# Fitting a minibinder to an isochorismatase

How does a small protein cover a greasy surface without stranding the charges beside it? That was the problem posed by this site on the isochorismatase of Priestia koreensis, where helices and loops displayed aromatic and aliphatic side chains among acidic groups and an arginine.

Target sequence: MNALLVIDAQNTLLQSGDFRKEVSVIRKMVNDFKSSGSPVIVMRHVSEEEHHSFYREEAGSQLPPALQESADYIIEKRTPSAFFQTSLDQLLQTLDIKHVFITGFNIEYCCLFTAVAAFDRGYEVTLIEDATSTVNTDETYEMPGLDIRDFISSILNRSDVIEVVEYEKYLTAQTDR

Starting binder: SASSVVKFLKDKYEFFKEYNGEFSPSSELVIILMAEDFFDAGYEVDAEKLAEIAGSPEAREALAEIERRRQ

Computed backbone of the complex, before any changes:
């Protein structure tokens, strides 16, 4: 059984840059999983600190209404790993999930840590590259010229433990079944 | 800079250690591959500093190889 994870696609983050292409791919993935009867699990990152951009009561920490409506499960997390001190692993086990598909933000943080955590827990893991991005830039890391998404995607793909594909290749694999 | 690369990789290592356990082979592999790619792209990589946080002999050996190639 496959599950879709949508990581931290929250209003403040989505408004901080132009993520329309990535959100479009996420929406297509959500529709595909709902149509096949596979669960859509949405992670919401929250903070209890009133001044934090993901403060629980702040409007910007909320999910877009369309994503809230289409989610089969919404799980709150407080760290970069979707598994750490959450119900995610118990839910995946209860649903008999063997393969996790990762989308969302940021590819070099929450997506990365969740992907490795899922693999270490025995799941097959696929990251959908064009359904991920980051609010950070090469200037954030003081590494001029760094293409963060390409860098992380290349590393994960070379690791041979996490599959990295674009949506078109994911679709081809699904139609060949 | 070398300090930027060390800061980036140390941050990842500390988060992996906190959330996935200290010596996960998967997390160390990812960090080593990052160090190799930074080196190949021409960034300065302080392999000795990274070796101080590496959790296994295999990771330390991979980092030592990067240092030998620095010449």
């Amino acid at each position: 059984m496959n599950a879709l994870l949508v990581i931290d696609a929250q209003n403040t983050l989505l408004q901080s840059g132009d993520f329309r292409k990535e959100v479009s791919v996420i929406r297509k993935m959500v529709n595909d999983f709902k149509s096949s009867g596979s669960p859509v699990i949405v992670m919401r990152h929250v903070s209890e600190e009133e001044h934090h951009s993901f403060y629980r009561e702040e409007a910007g920490s909320q999910l877009p209404p369309a994503l809230q409506e289409s989610a089969d499960y919404i799980i709150e997390k407080r760290t970069p790993s979707a598994f750490f001190q959450t119900s995610l692993d118990q839910l995946l086990q209860t649903l008999d999930i063997k393969h996790v598909f990762i989308t969302g933000f940021n590819i070099e943080y929450c997506c990365l840590f969740t992907a490795v955590a899922a693999f270490d827990r025995g799941y097959e893991v696929t990251l959908i590259e064009d359904a991920t991005s980051t609010v950070n830039t090469d200037e954030t890391y003081e590494m001029p010229g760094l293409d963060i998404r390409d860098f992380i995607s290349s590393i994960l793909n070379r690791s041979d433990v996490i599959e990295v594909v674009e949506y078109e290749k994911y679709l081809t694999a699904q139609t060949d079944r | 800079s070398a300090s930027s690369v060390v800061k980036f990789l140390k941050d990842k290592y500390e988060f992996f250690k906190e959330y996935n356990g200290e010596f996960s082979p998967s997390s160390e592999l990812v960090i080593i591959l990052m160090a190799e790619d930074f080196f190949d792209a021409g960034y300065e990589v302080d392999a000795e500093k990274l070796a101080e946080i590496a959790g296994s002999p295999e990771a330390r050996e991979a980092l030592a190889e990067i240092e030998r190639r620095r010449q």

The structures were all predictions, and each effect on binding was computed from them rather than measured.

The binder met the site with its first two helices and adjoining loops. It ended at residue 71, so every higher number here belongs to the target. Each variant was built on, and compared with, the best design so far, called the reference.

## 1. F15G/E22G/F38L

F15G/E22G/F38L was predicted to bind better than the starting design. In helix 1, F15 had rested against target P80, Y109 and F113, whereas glycine only grazed F113. Loop position 22 made no lasting contact either way, and L38 in helix 2 kept the phenylalanine's partners, M143 and F151.

Binder S4 gained a hydrogen bond to E142, and Y43 one to the L146 backbone, while E36 lost its salt bridge to R158. Shedding bulk may have let the binder settle, though no single substitution could be credited. This variant became the reference.

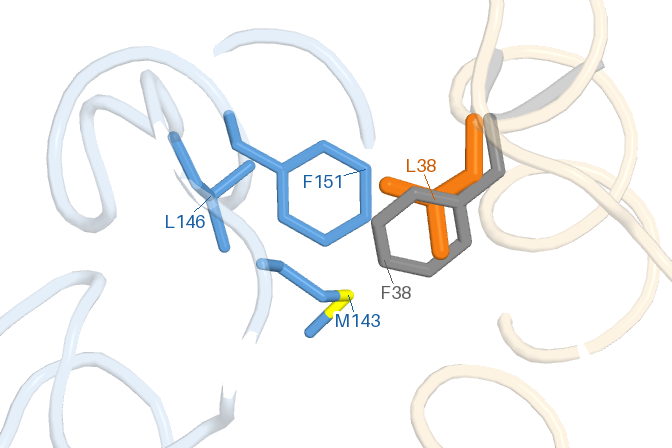
F38L beside M143, L146 and F151, with the old side chain gray, the new one orange and target residues blue. Only one of the repeated predictions is pictured each time, with dashes for its possible hydrogen bonds; the text follows the consensus of the predictions, so the two can differ.

## 2. K12Q/L33F/L38F

With K12Q/L33F/L38F, predicted affinity decreased. Glutamine in helix 1 preserved the lysine's hydrogen bond to the target's E108 backbone but lost L112. In helix 2, F33 met the same I155, R158 and S159 as leucine, and the restored F38 added L146. Binder F8, however, came away from F151, so the larger rings may have disturbed the fit nearby.

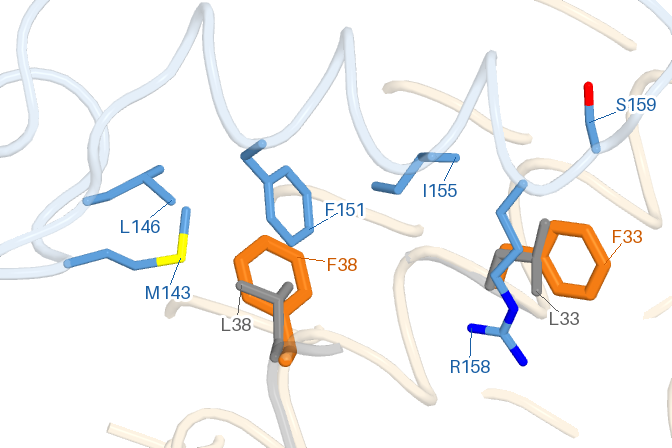
L33F and L38F with target M143, L146, F151, I155, R158 and S159.

## 3. F16H/L33Q

F16H/L33Q was a far poorer predicted binder. Histidine at 16, in helix 1, still touched the target's L112, F113 and V116, while Q33 retained only I155. Both substitutions put polar groups against hydrocarbon, where they probably gave up water without finding good replacement partners.

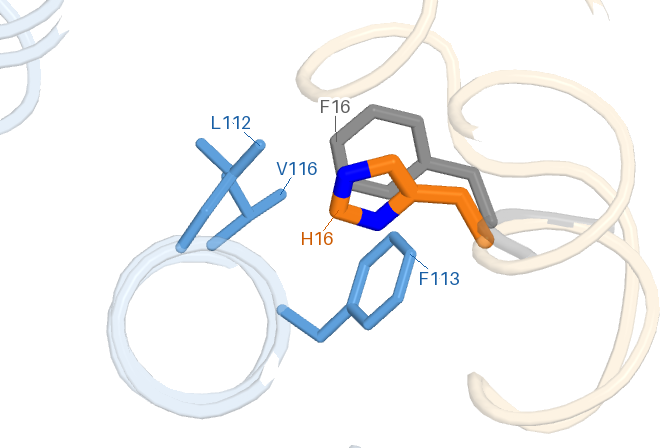
F16H against target L112, F113 and V116.

## 4. F16Y/N20T/L38N

Predicted binding was much weaker for F16Y/N20T/L38N, and the binder adopted a different pose. Y16 left its hydrophobic patch and just brushed target T86, loop residue 20 lost A117, and N38 hydrogen-bonded to the I74 backbone. Adding polarity at two hydrophobic contacts plausibly made the original arrangement unattractive.

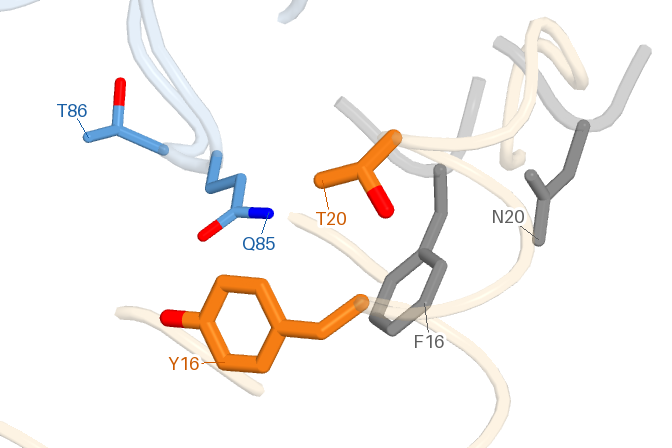
F16Y and N20T near target Q85 and T86, with the old binder laid onto the new pose.

## 5. Y19F/D37I

Y19F/D37I left predicted affinity about the same, and the reference stayed. Without its hydroxyl, the ring at the end of helix 1 still lay on target T79, P80 and F84. In helix 2, I37 gave up the aspartate's salt bridge to R158 but packed against that residue and S154, besides F151 and I155. Nonpolar contact may have compensated for the missing charge pair.

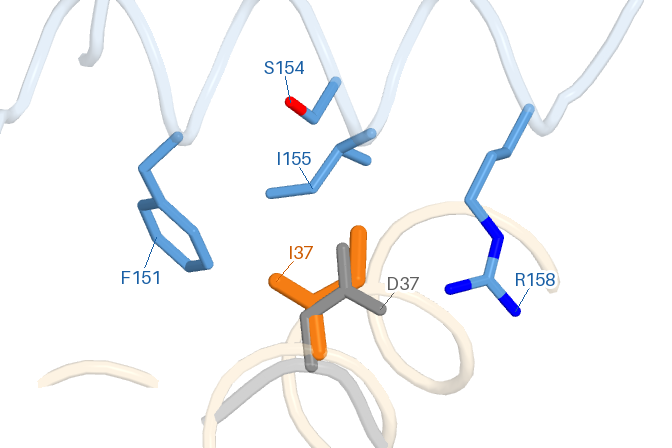
D37I among target F151, S154, I155 and R158.

## 6. K12H/F16Y/S24N

K12H/F16Y/S24N underperformed in silico. H12 kept the backbone hydrogen bond to target E108 and exchanged L112 for Y109 and F113. Y16 also lost L112, although binder V30 picked it up, and N24 in the loop gave up the serine's hydrogen bond to D120. A hydroxyl at 16 may have suited the greasy patch poorly, but the other substitutions could have shared the cost.

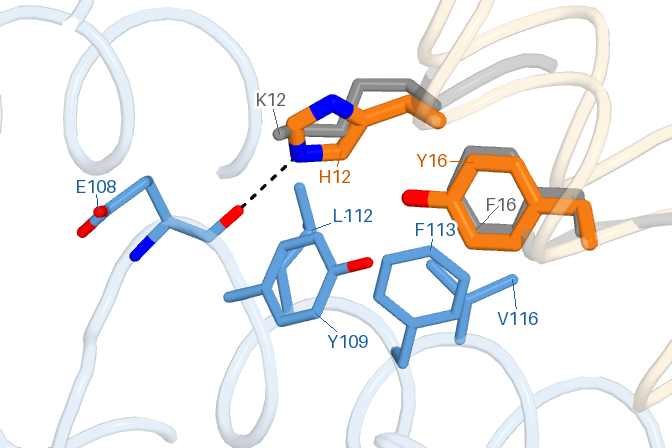
K12H and F16Y with target E108, Y109, L112, F113 and V116.

## 7. S1N/S24K

S1N/S24K was predicted to bind about as well as the reference and was not kept. The binder's first residue only skimmed target E142 in either form. K24 leaned on D120 without a hydrogen bond or salt bridge, suggesting that the serine's bond was dispensable, at least with S26 still bonded there.

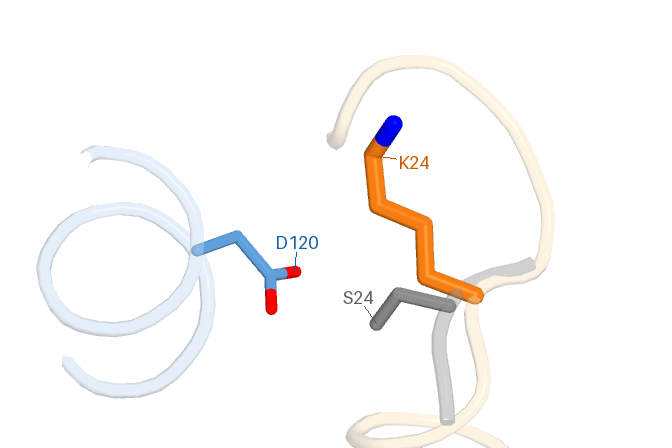
S24K next to target D120.

## 8. Y19F/S26A

Predicted binding was essentially unchanged by Y19F/S26A, so the reference stood. F19 again held the tyrosine's three partners. Early in helix 2, A26 stayed against target F119 but could not hydrogen-bond to D120. Each of the two serines had now been replaced without evident net cost, though never both together.

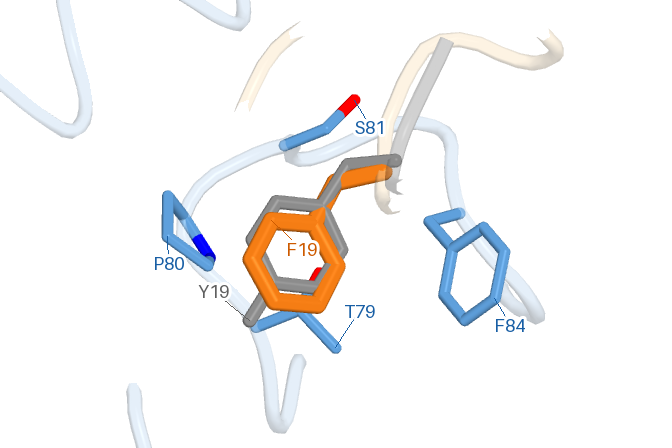
Y19F against target T79, P80, S81 and F84.

## 9. K12E/L38M

K12E/L38M was predicted to bind worse. E12 lost the hydrogen bond to the target's E108 backbone and made only glancing contacts there and with Y109, L112 and F113. M38 kept M143 and F151. A carboxylate between an acidic residue and hydrophobic ones seemed the likelier liability, although methionine's flexibility might also have mattered.

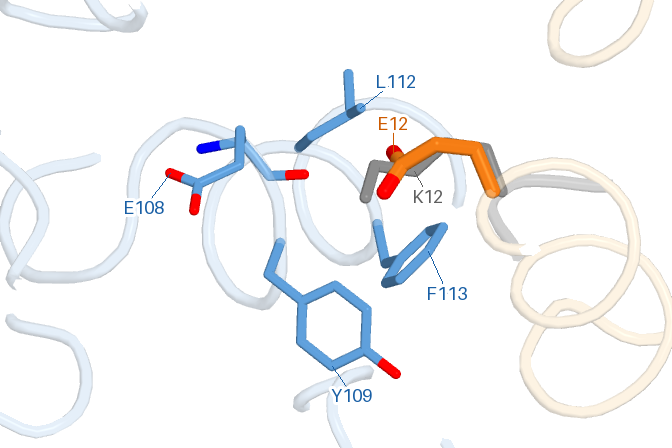
K12E near target E108, Y109, L112 and F113.

## 10. F8L/F16A/L33W

Predicted affinity fell sharply with F8L/F16A/L33W. In helix 1, L8 held target Y141 and M143 but lost F151, and A16 reached only F113. Tryptophan at 33 found no new partners, while nearby binder L29 lost S159. Removing two rings probably left hydrophobic surface uncovered, which added bulk on the other helix did not repair.

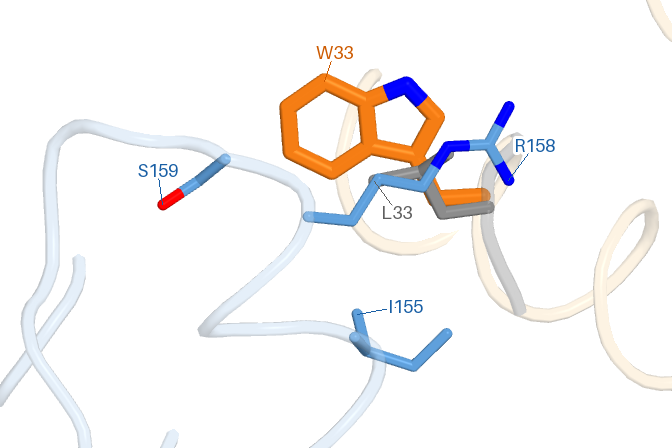
L33W against target I155, R158 and S159.

## 11. E18Y/L38V

E18Y/L38V made a poorer predicted binder. Position 18 in helix 1 scarcely reached target F84 as either residue. V38 retained F151 but lost M143, and binder D37 slipped off I155. Valine, shorter than leucine and less comfortable in a helix, probably could not span both partners.

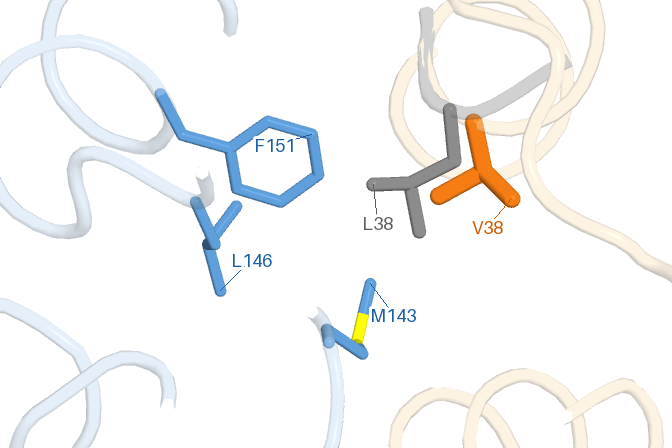
L38V beside target M143, L146 and F151.

## 12. V30A/L38P

V30A/L38P underperformed badly in silico, and no reliable complex emerged from which to read contacts. In the reference, V30 had lightly touched target L112, V116, I155 and L156, and L38 had covered M143 and F151. Proline lacks the amide hydrogen that helical bonding needs, so distortion of helix 2 was one possible cause.

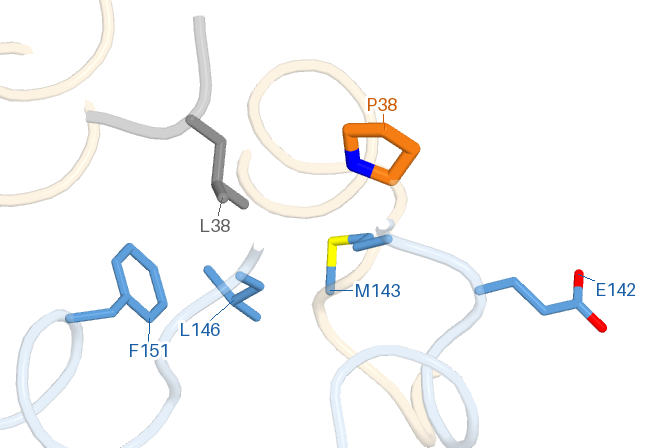
L38P near target E142, M143, L146 and F151, with the variant laid onto the earlier design's pose.

## 13. S27M/V30W/M34W

S27M/V30W/M34W, all in helix 2, was predicted to bind far worse. M27 lost the serine's faint contact with target V116. W30 spread across V116, I155, L156, S159, V161 and I162, and W34 kept the methionine's L112, F151 and I155. Yet binder L29 and L33 both left S159, as though the indoles had propped the helix away.

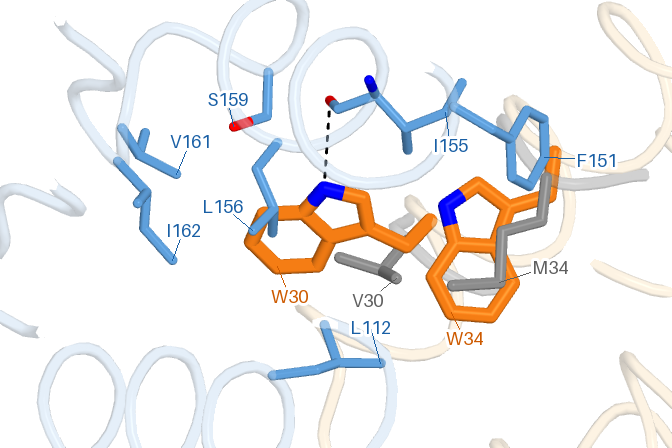
V30W and M34W among target L112, F151, I155, L156, S159, V161 and I162.

## 14. F8I/K12W/Y43W

F8I/K12W/Y43W greatly weakened predicted binding. I8 lost target F151. W12 lay across E108, Y109, F113 and Y141, but without the lysine's hydrogen bond or its L112 contact. In the loop after helix 2, W43 touched M143 and P144 but lacked the tyrosine's hydrogen bonds to the P144 and L146 backbone. Broader rings apparently did not make up for these losses.

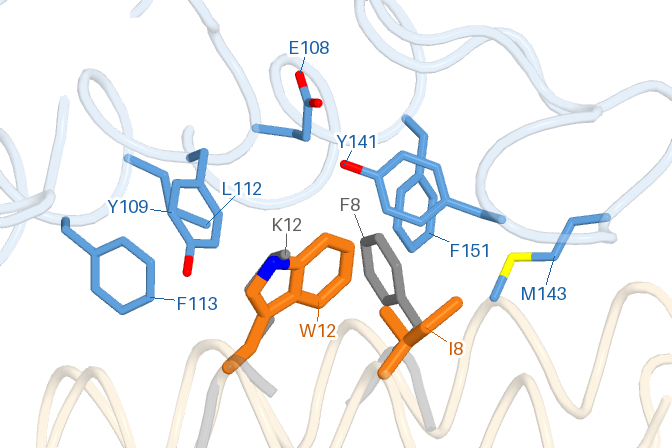
K12W and F8I with target E108, Y109, L112, F113, Y141, M143 and F151.

## 15. F8L/G15S/L38M

For F8L/G15S/L38M, predicted affinity decreased steeply. L8 again missed target F151, S15 pressed on F113, and M38 kept the leucine's partners. Binder D37 lost I155, and Y43 its bond to L146. These modest shifts did not fully explain so large a drop, though every variant lacking the ring at 8 had fared very poorly.

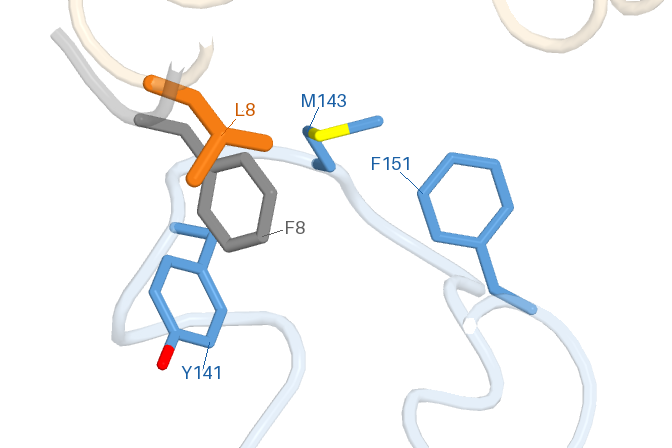
F8L beside target Y141, M143 and F151.

## 16. S4P/K12L

S4P/K12L outperformed the reference in silico and replaced it. P4 stayed against target E142 without the serine's hydrogen bonds, near the start of helix 1, where proline is more easily accommodated. L12 gave up the bond to E108 and nestled against Y109, L112 and F113. Binder D11 regained a hydrogen bond to Y109, while F8 lost F151.

A compact nonpolar side chain plausibly matched this patch better than glutamine, histidine, glutamate or tryptophan had, although proline's share of the gain was unresolved.

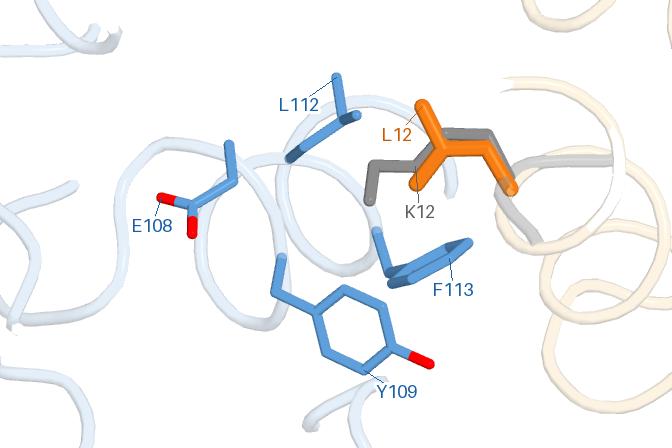
K12L among target E108, Y109, L112 and F113.

## 17. P25E/S56H

Against the new reference, P25E/S56H was predicted to bind worse. Neither position, one opening helix 2 and the other in a distant loop, held a lasting target contact before or after. The contacts therefore offered no explanation, though losing proline might have altered the start of the helix.

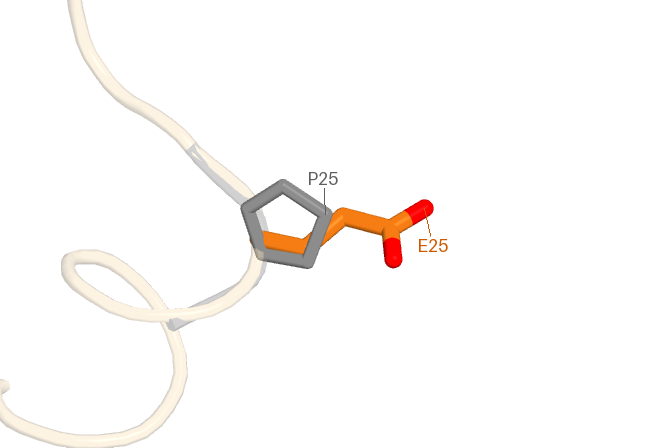
P25E, with no target residue close enough to be drawn.

## What the predictions favored

The best design was variant 16, carrying S4P/K12L/F15G/E22G/F38L. It was predicted to bind far better than the start, with a confidently modelled interface.

Final binder: SASPVVKFLKDLYEGFKEYNGGFSPSSELVIILMAEDLFDAGYEVDAEKLAEIAGSPEAREALAEIERRRQ

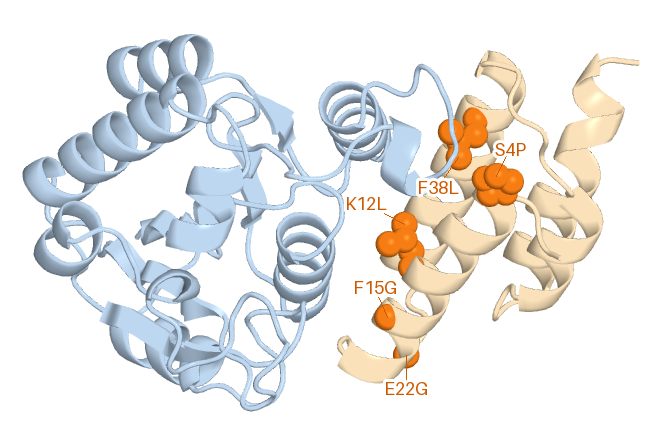
The final complex, with the target pale blue, the binder pale orange and side chains differing from the start as orange spheres.

Substitutions always came in groups, so these preferences were inferences. On helix 1, the predictions favored phenylalanine at 8 against target Y141 and M143, and leucine at 12 with phenylalanine at 16 over L112 and F113. Position 19 accepted either tyrosine or phenylalanine, and 15 managed with glycine.

On helix 2, they favored medium-sized hydrophobic residues, L33, M34 and L38, along the target's M143, F151 and I155. Binder Y43 supplied hydrogen bonds to the adjacent target backbone. Other polar contacts looked more negotiable, since a hydrogen bond to D120 or the salt bridge from 37 could go with little predicted change.

The things to avoid were polar or much smaller residues at 16 and 38, an acid at 12, loss of the ring at 8, tryptophans crowded into the interface and proline at 38. Overall, the models favored a close, moderately sized hydrophobic fit over added bulk.